# Reshaping a nanobody against a RelE/ParE family toxin

An arginine projects from a helix of the target, offering a binder both a positive charge and a long aliphatic stem. Acidic residues lie to one side of it and a hydrophobic patch to the other. The target is a type II toxin-antitoxin system RelE/ParE family toxin from the PVC group, and the binder is a nanobody. Every structure and binding effect described here is computed, and none has been measured.

Target sequence: MKRKITFYETAEGASPVEKFLRKQTVQVRKAVAAGFMHIQNDTNPEHLFRKMTATDGLWEIRIKQGGNIFRLLCFFHGSELIVVASGFQKKTQKTPRQEIKTAEARKKDYFRRQAQ

Starting nanobody: QVQLVETGGGLVQAGGSLRLSCAASGNISSVYRMGWYRQAPGKQRELVAAINIVGITKYADSVQGRFTISRDNAKNAVYLQMNSLTPEDTAVYFCNALRDPSARRSSDDEYWGQGTQVTVSS

Backbone model:
């Protein structure tokens, strides 16, 4: 395994991404798990996992299931750890500005707590 | 309510292997994480391994590379393959299911099995 995925957790131990995924169908969760496996093994197609321009180092994981697109915003901790910060479902191709702000805030919180 | 039943514990010589199983029943659809904790005499209960609903795993440093957690969502079961066992692994192993860790954890958000003894002889 070339990379590892983990989920951002608040100081209280809550995982917003895991909470989001719990609300999805079994089929969606299976698709997300398969996408994660490919990313961790560095065998993913480019469209599944892309760096986002005009953000503070965010990457996007895009999972298609049942005609819907599920998006997970993440960032790297070093070269081999990917931290998933947020998840959402939108029908548009553009990632909403608020989702970017949320993911960037969680990135800042993550690194602040790592330095402690 | 979620009920957890562990199997697979026992006595094994150092260097050996065991596979623990935990089957969950009841309303498992709300379970956030499943995992294994252990408690040795005179020590606090510690996390051994956990797996979430999409297969992301977490391990204690002391077991990384020797233990493997897996989850069978169709059977609502979690397994712990324990290899290269040492006497320091001797403990009661508890299956755990965590419903929702947001805001505050309580006994209503966690479920525990009765525990299974693992003894590693030197």

Residues are numbered sequentially along each chain, without an antibody numbering scheme. All changes are in the nanobody, and target residues are identified as such. Each mutant is made from, and compared with, the best design so far, called the parent sequence.

## 1. Y32H+R33L+I53L+V54I

In CDR1, Y32 rests on target E18, and R33 forms salt bridges with target E9 and E18. In CDR2, I53 lies against target R22 and R29, and V54 sits among target F7, L21, R29, V32 and F36. Swapping in these four changes is predicted to leave the nanobody a weaker binder. No reliable pose emerges. Lost charge pairing or crowding around position 54 could each be responsible.

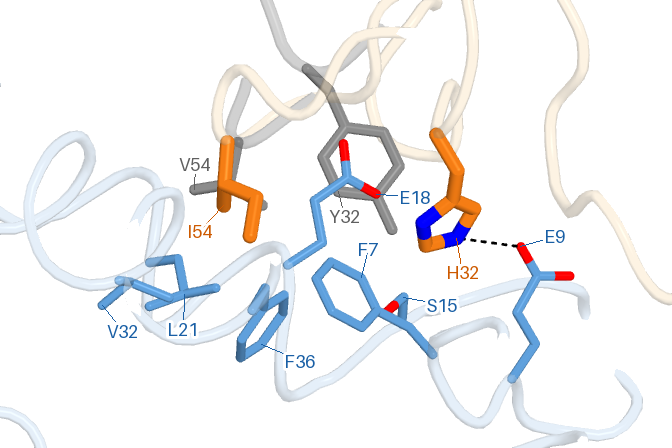
V54I and Y32H near target F7, E18, L21 and F36, with old side chains in gray, new ones in orange and target residues in blue. Throughout, dashed lines are the polar contacts of just the one model drawn; the text counts only contacts that most of the models share.

## 2. R33F+V54G+D100S+P101A

Alongside R33 and V54, this mutant alters two CDR3 residues: D100, which pairs with target R22, and P101, which has no lasting contact. Its affinity is estimated to be lower than that of the parent sequence. Its placement is uncertain. Glycine has no side chain to fill the hydrophobic patch, a plausible cost on top of the missing salt bridges.

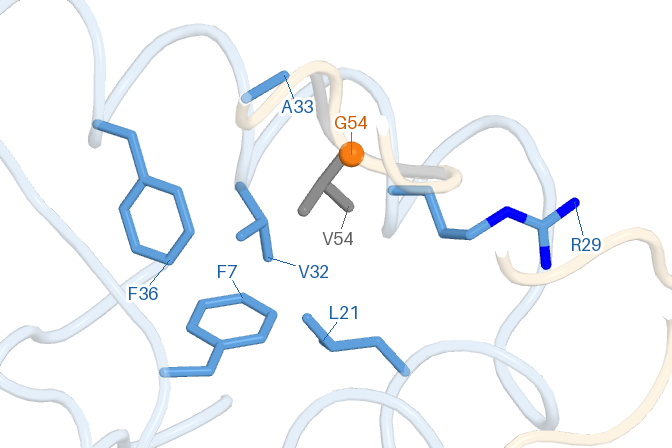
V54G laid onto the parent pose, among target F7, L21, V32 and F36.

## 3. Y32K+T57P+D100E+A103P

Y32 and D100 engage target E18 and R22, respectively. T57 of CDR2 makes a backbone hydrogen bond with target K4, while A103 of CDR3 is free. Per the model, binding moves downward, and the complex has no well-defined arrangement. Proline lacks an amide hydrogen and restricts the backbone, so it may disturb the contact at position 57.

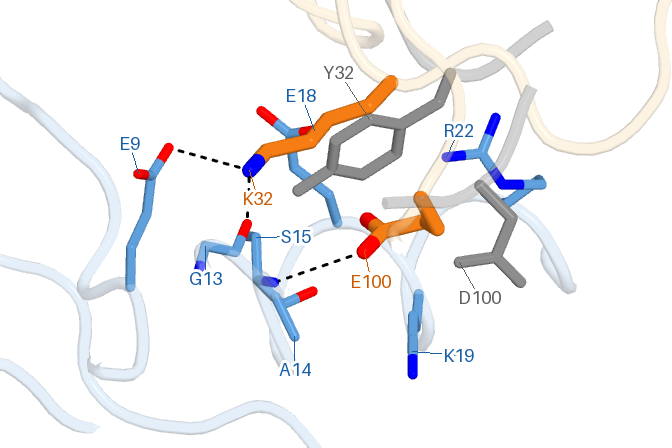
Y32K and D100E near target E18, K19 and R22.

## 4. R33H+P101I

Only R33, the partner of target E9 and E18, has a steady contact to lose here, as P101 has none. Under these changes, the modelled interface probably becomes weaker. The nanobody is not dependably placed. Histidine is shorter than arginine and mostly neutral, which may make it a poor substitute beside the glutamates.

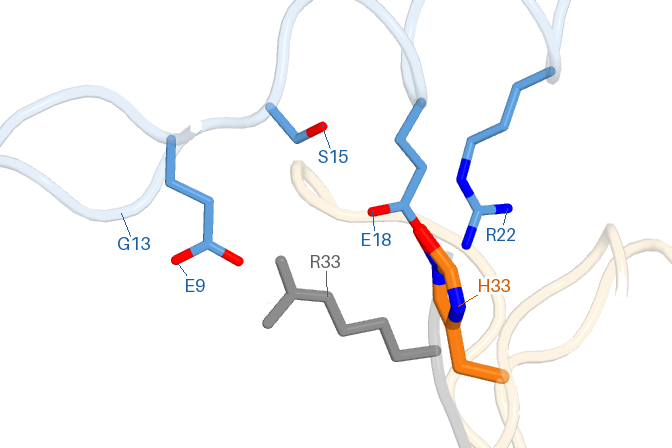
R33H beside target E9 and E18.

## 5. R33Q+R99Y

The salt-bridging R33 is replaced together with R99 of CDR3, which has a backbone hydrogen bond with target R22. This pair is predicted to reduce affinity, and again no pose is settled. Every mutant lacking R33 has fared poorly, suggesting that the starting interface uses its charge, although none changes it alone.

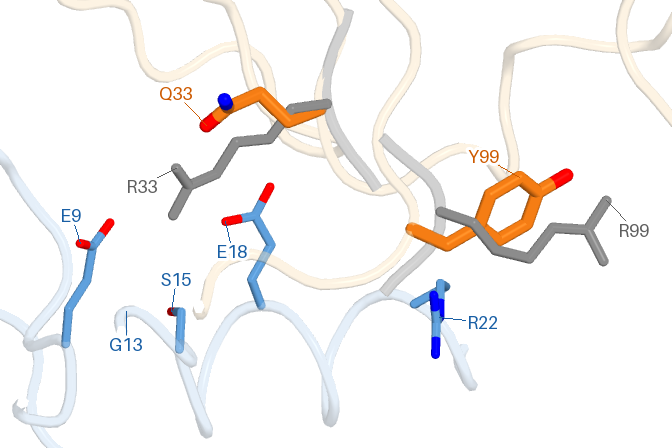
R33Q and R99Y laid onto the parent pose, near target E9, E18 and R22.

## 6. Y32K+R33H+D100E+P101L

Y32 and R33 both meet target E18, D100 pairs with target R22, and P101 stays clear. Introducing this set is expected to give a weaker binder. The model offers no trustworthy contacts to interpret. Lysine at position 32 and a retained acid at position 100 evidently do not suffice in this combination.

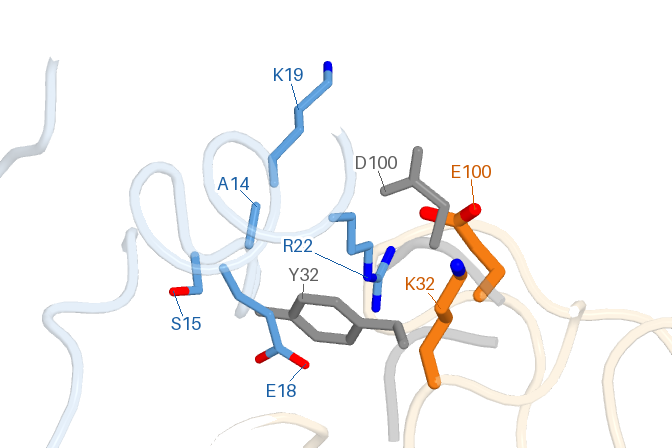
Y32K and D100E beside target S15, E18 and R22.

## 7. D100L+P101S

This mutant gives up the salt bridge between D100 and target R22 and replaces the non-contacting P101. Its affinity is estimated to be higher than that of the parent sequence.

L100 packs against target S15 and E18, forming a backbone-to-backbone hydrogen bond with the first and a backbone hydrogen bond with the second. S101 lies against target K19 and hydrogen bonds to target R22. Elsewhere, I53 gains target E18 as Y32 loses it, V54 reaches target A33, and R99 sits near the like-charged target R22.

Removing the proline may let the loop settle, and leucine avoids bringing a negative charge to target E18. The two effects cannot be separated, and both changes are carried forward.

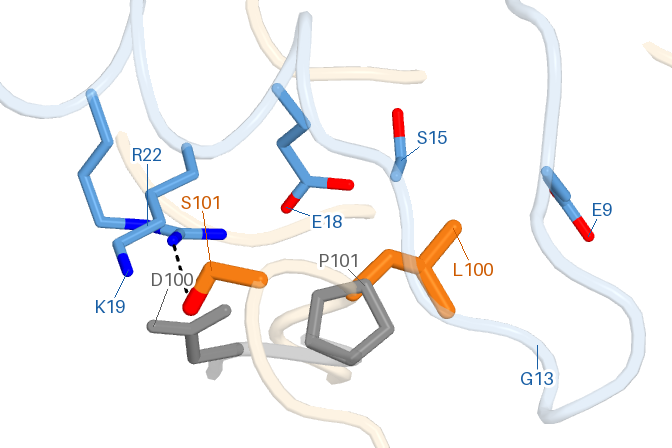
D100L and P101S near target S15, E18, K19 and R22, with the old binder laid onto the new pose.

## 8. I53N+I56Y

In the new parent sequence, I53 touches target E18, L21, R22 and R29, and I56 of CDR2 touches target I5 and F36. Computed binding moves sharply downward, with no credible pose. Asparagine puts a polar group on a largely aliphatic surface, and tyrosine may be too bulky for its site.

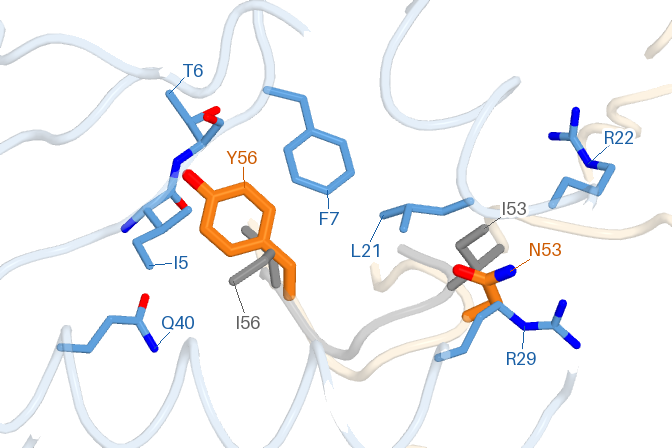
I53N and I56Y laid onto the parent pose, near target I5, F7, L21 and R29.

## 9. R33Y+I53M+L98Y+S102I

R33 now only grazes target E9 and E18. In CDR3, L98 and S102 brush target E18 and A14, respectively, leaving I53 as the only well-packed residue of the four. The modelled interface becomes much weaker, and its geometry is unresolved. Flexible methionine may fit less well than isoleucine, though the added bulk elsewhere could also matter.

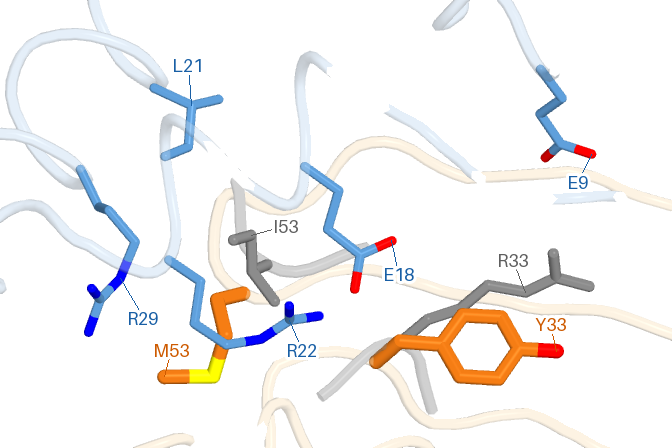
I53M and R33Y laid onto the parent pose, near target E9, E18, L21 and R22.

## 10. A103P+R105S

Both positions are at the margin of CDR3: A103 skims target E12 and A14, and R105 has no stable partner. The pair is predicted to reduce affinity greatly.

Neither new residue holds a contact, and the nanobody shifts. Binder K58 gains a salt bridge to target E9, T57 bonds to target K4 and L100 meets target R22, but I53 leaves target E18 and R99 leaves target R22. These marginal residues may matter through the shape of the loop.

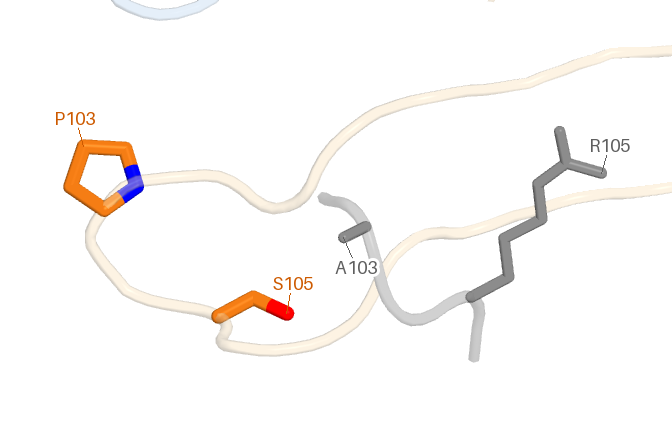
A103P and R105S, with the old binder laid onto the new pose and no target residue close enough to draw.

## 11. S30G+I56Q+T57S+S102T

S30 of CDR1, T57 and S102 lightly touch target R29, K4 and A14, respectively, whereas I56 packs against target I5 and F36. Swapping in these changes is expected to leave a far weaker binder. No convincing complex forms. A polar glutamine against hydrophobic side chains is a likely cause, though it is not isolated.

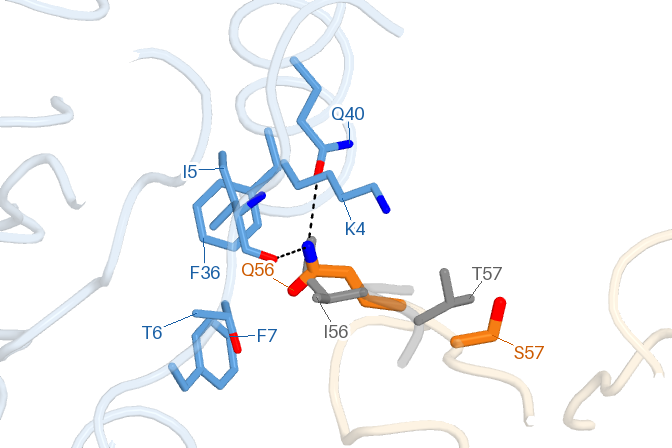
I56Q and T57S near target K4, I5, F7 and F36.

## 12. R99D+A103P

R99 lies against target R22 despite their shared charge, and A103 is at the edge of target E12 and A14. The mutant's affinity is estimated to be lower than that of the parent sequence.

D99 finds no steady partner, P103 just reaches target K19, and T57 gains hydrogen bonds to target K4. The charge reversal thus yields no salt bridge. A103P also appears in mutants 3 and 10, so a proline here may misshape the loop.

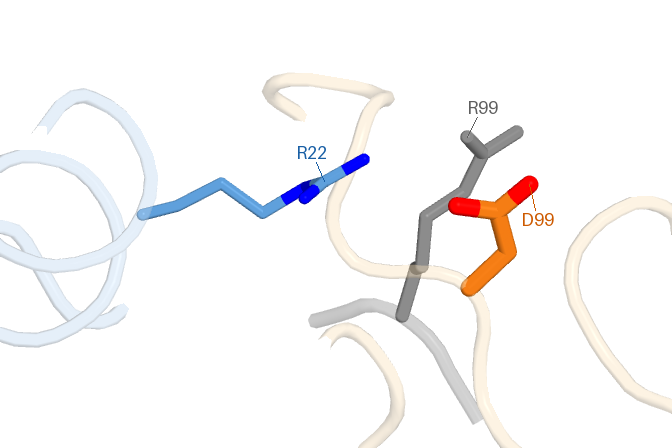
R99D and target R22, with the old binder laid onto the new pose.

## 13. V31Y+I53K

V31 of CDR1 rests on target R22, and I53 spans target E18, L21, R22 and R29. Per the model, binding falls steeply, and the nanobody has no clear position. Lysine would bring a positive charge between the target's arginines, and tyrosine may crowd the same area.

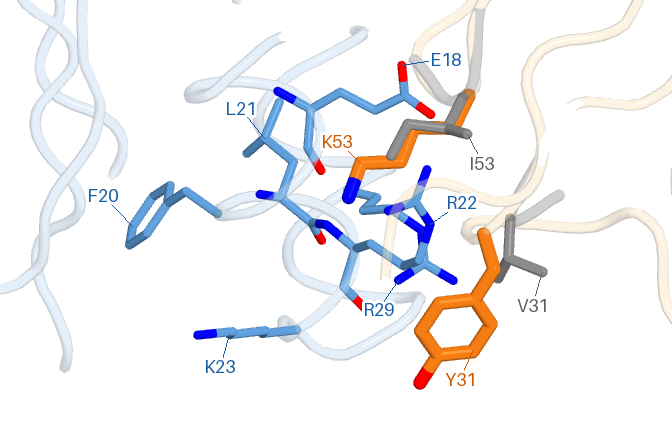
I53K and V31Y laid onto the parent pose, near target L21, R22 and R29.

## 14. S30T+V31A+L98F+R99S

V31 and R99 both pack against target R22, while S30 and L98 make glancing contact with target R29 and E18, respectively. Under these changes, the predicted interface becomes much weaker. No pose can be trusted, but shortening both residues that cover the arginine plausibly removes useful packing.

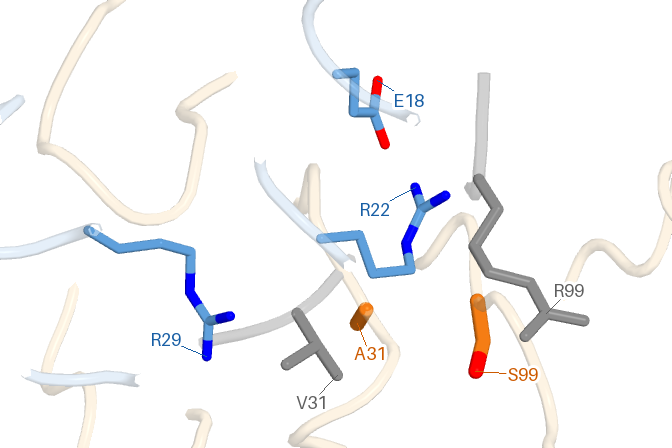
R99S and V31A laid onto the parent pose, around target R22.

## 15. V31L+I56L

V31 touches target R22, and I56 touches target I5 and F36. Compared with the parent sequence, the two leucines are predicted to enhance affinity greatly.

L31 remains on target R22. L56 keeps both contacts and adds target F7, while T57 makes a backbone hydrogen bond with target K4. Leucine branches farther from the backbone than valine or isoleucine, which may improve the fit without the bulk of tyrosine. Neither change is tested alone, and both are carried forward.

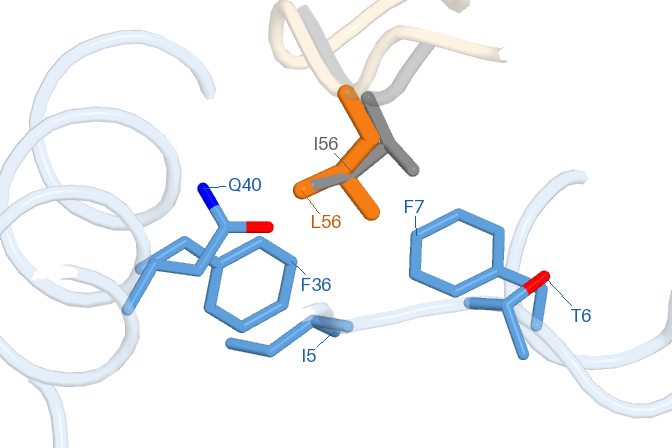
I56L against target I5, F7 and F36.

## 16. Y32F+R99D

Y32 now has no persistent contact, and R99 still lies against target R22. Introducing this pair is expected to leave a much weaker binder.

D99 does form a salt bridge with target R22, which F32 grazes, and R33 pairs with target E18. However, L100 loses its backbone hydrogen bonds with target S15 and E18. Those bonds may be worth more than the new charge pairs.

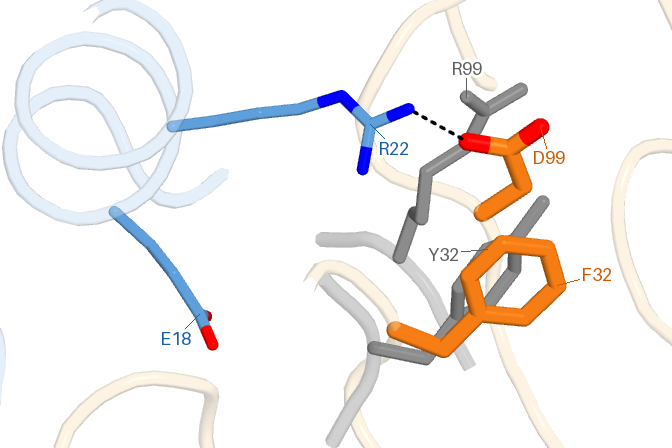
R99D and Y32F near target E18 and R22.

## 17. S30D+G55D+R99D+R104P

S30 is just within reach of target R29, and R99 rests on target R22. G55 in CDR2 and R104 in CDR3 have no regular contacts. The mutant's affinity is estimated to be higher than that of the parent sequence, and all four changes are kept.

D30 forms a salt bridge with target R29. D99 packs against and pairs with target R22, though it also approaches the like-charged target E18. D55 touches target A33, and P104 remains free. A103 now packs on target A14, and R105 hydrogen bonds to the backbone of target G13.

Unlike mutant 16, this one pairs with the arginines while L100 keeps its hydrogen bonds, which may explain the gain. R99D also occurs in two poorer mutants, so its value seems to depend on context.

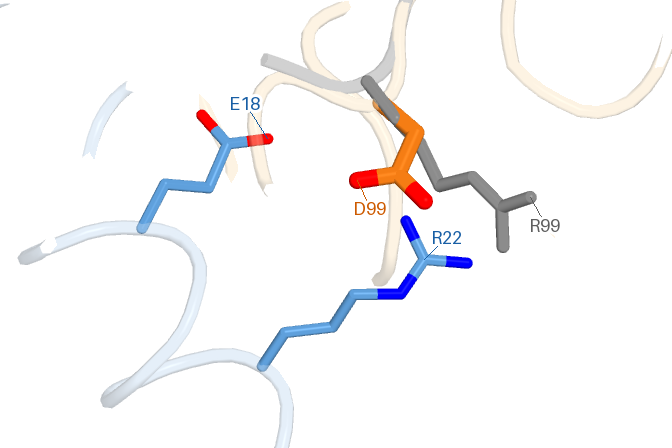
R99D near target E18 and R22.

## The final design

Mutant 17 is the best design overall. It carries S30D+V31L+G55D+I56L+R99D+D100L+P101S+R104P, has a well-defined modelled interface, and is predicted to bind far better than the starting nanobody.

Final nanobody: QVQLVETGGGLVQAGGSLRLSCAASGNISDLYRMGWYRQAPGKQRELVAAINIVDLTKYADSVQGRFTISRDNAKNAVYLQMNSLTPEDTAVYFCNALDLSSAPRSSDDEYWGQGTQVTVSS

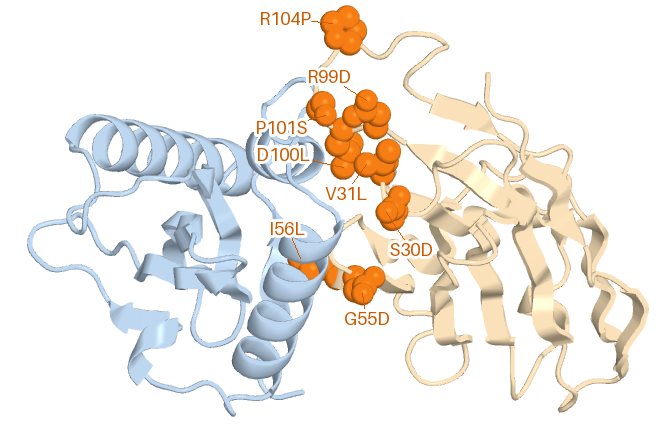
The final complex, with the target in pale blue, the binder in pale orange and side chains that differ from the start as orange spheres.

## What the target wants from a binder

The predictions favor medium-sized aliphatic side chains in CDR2. V54 and L56 cover the patch formed by target I5, F7, L21, V32, A33 and F36, with I53 beside them and the T57 backbone bonded to target K4. Around the target's arginines, they favor packing combined with acidic partners: L31, Y32, I53 and D99 at R22, and D30 at R29. In CDR3, they favor L100 bonded through its backbone to target S15 and E18, followed by a small residue, S101, against target K19.

Since every mutant combines changes, the warnings apply to combinations. The predictions disfavor those with polar replacements at binder positions 53 or 56, tyrosine at 31 or 56, glycine at 54, proline at 57 or 103, or a replacement for R33, even though that residue makes no steady final contact. They also argue against gaining a salt bridge at the expense of the backbone hydrogen bonds of CDR3.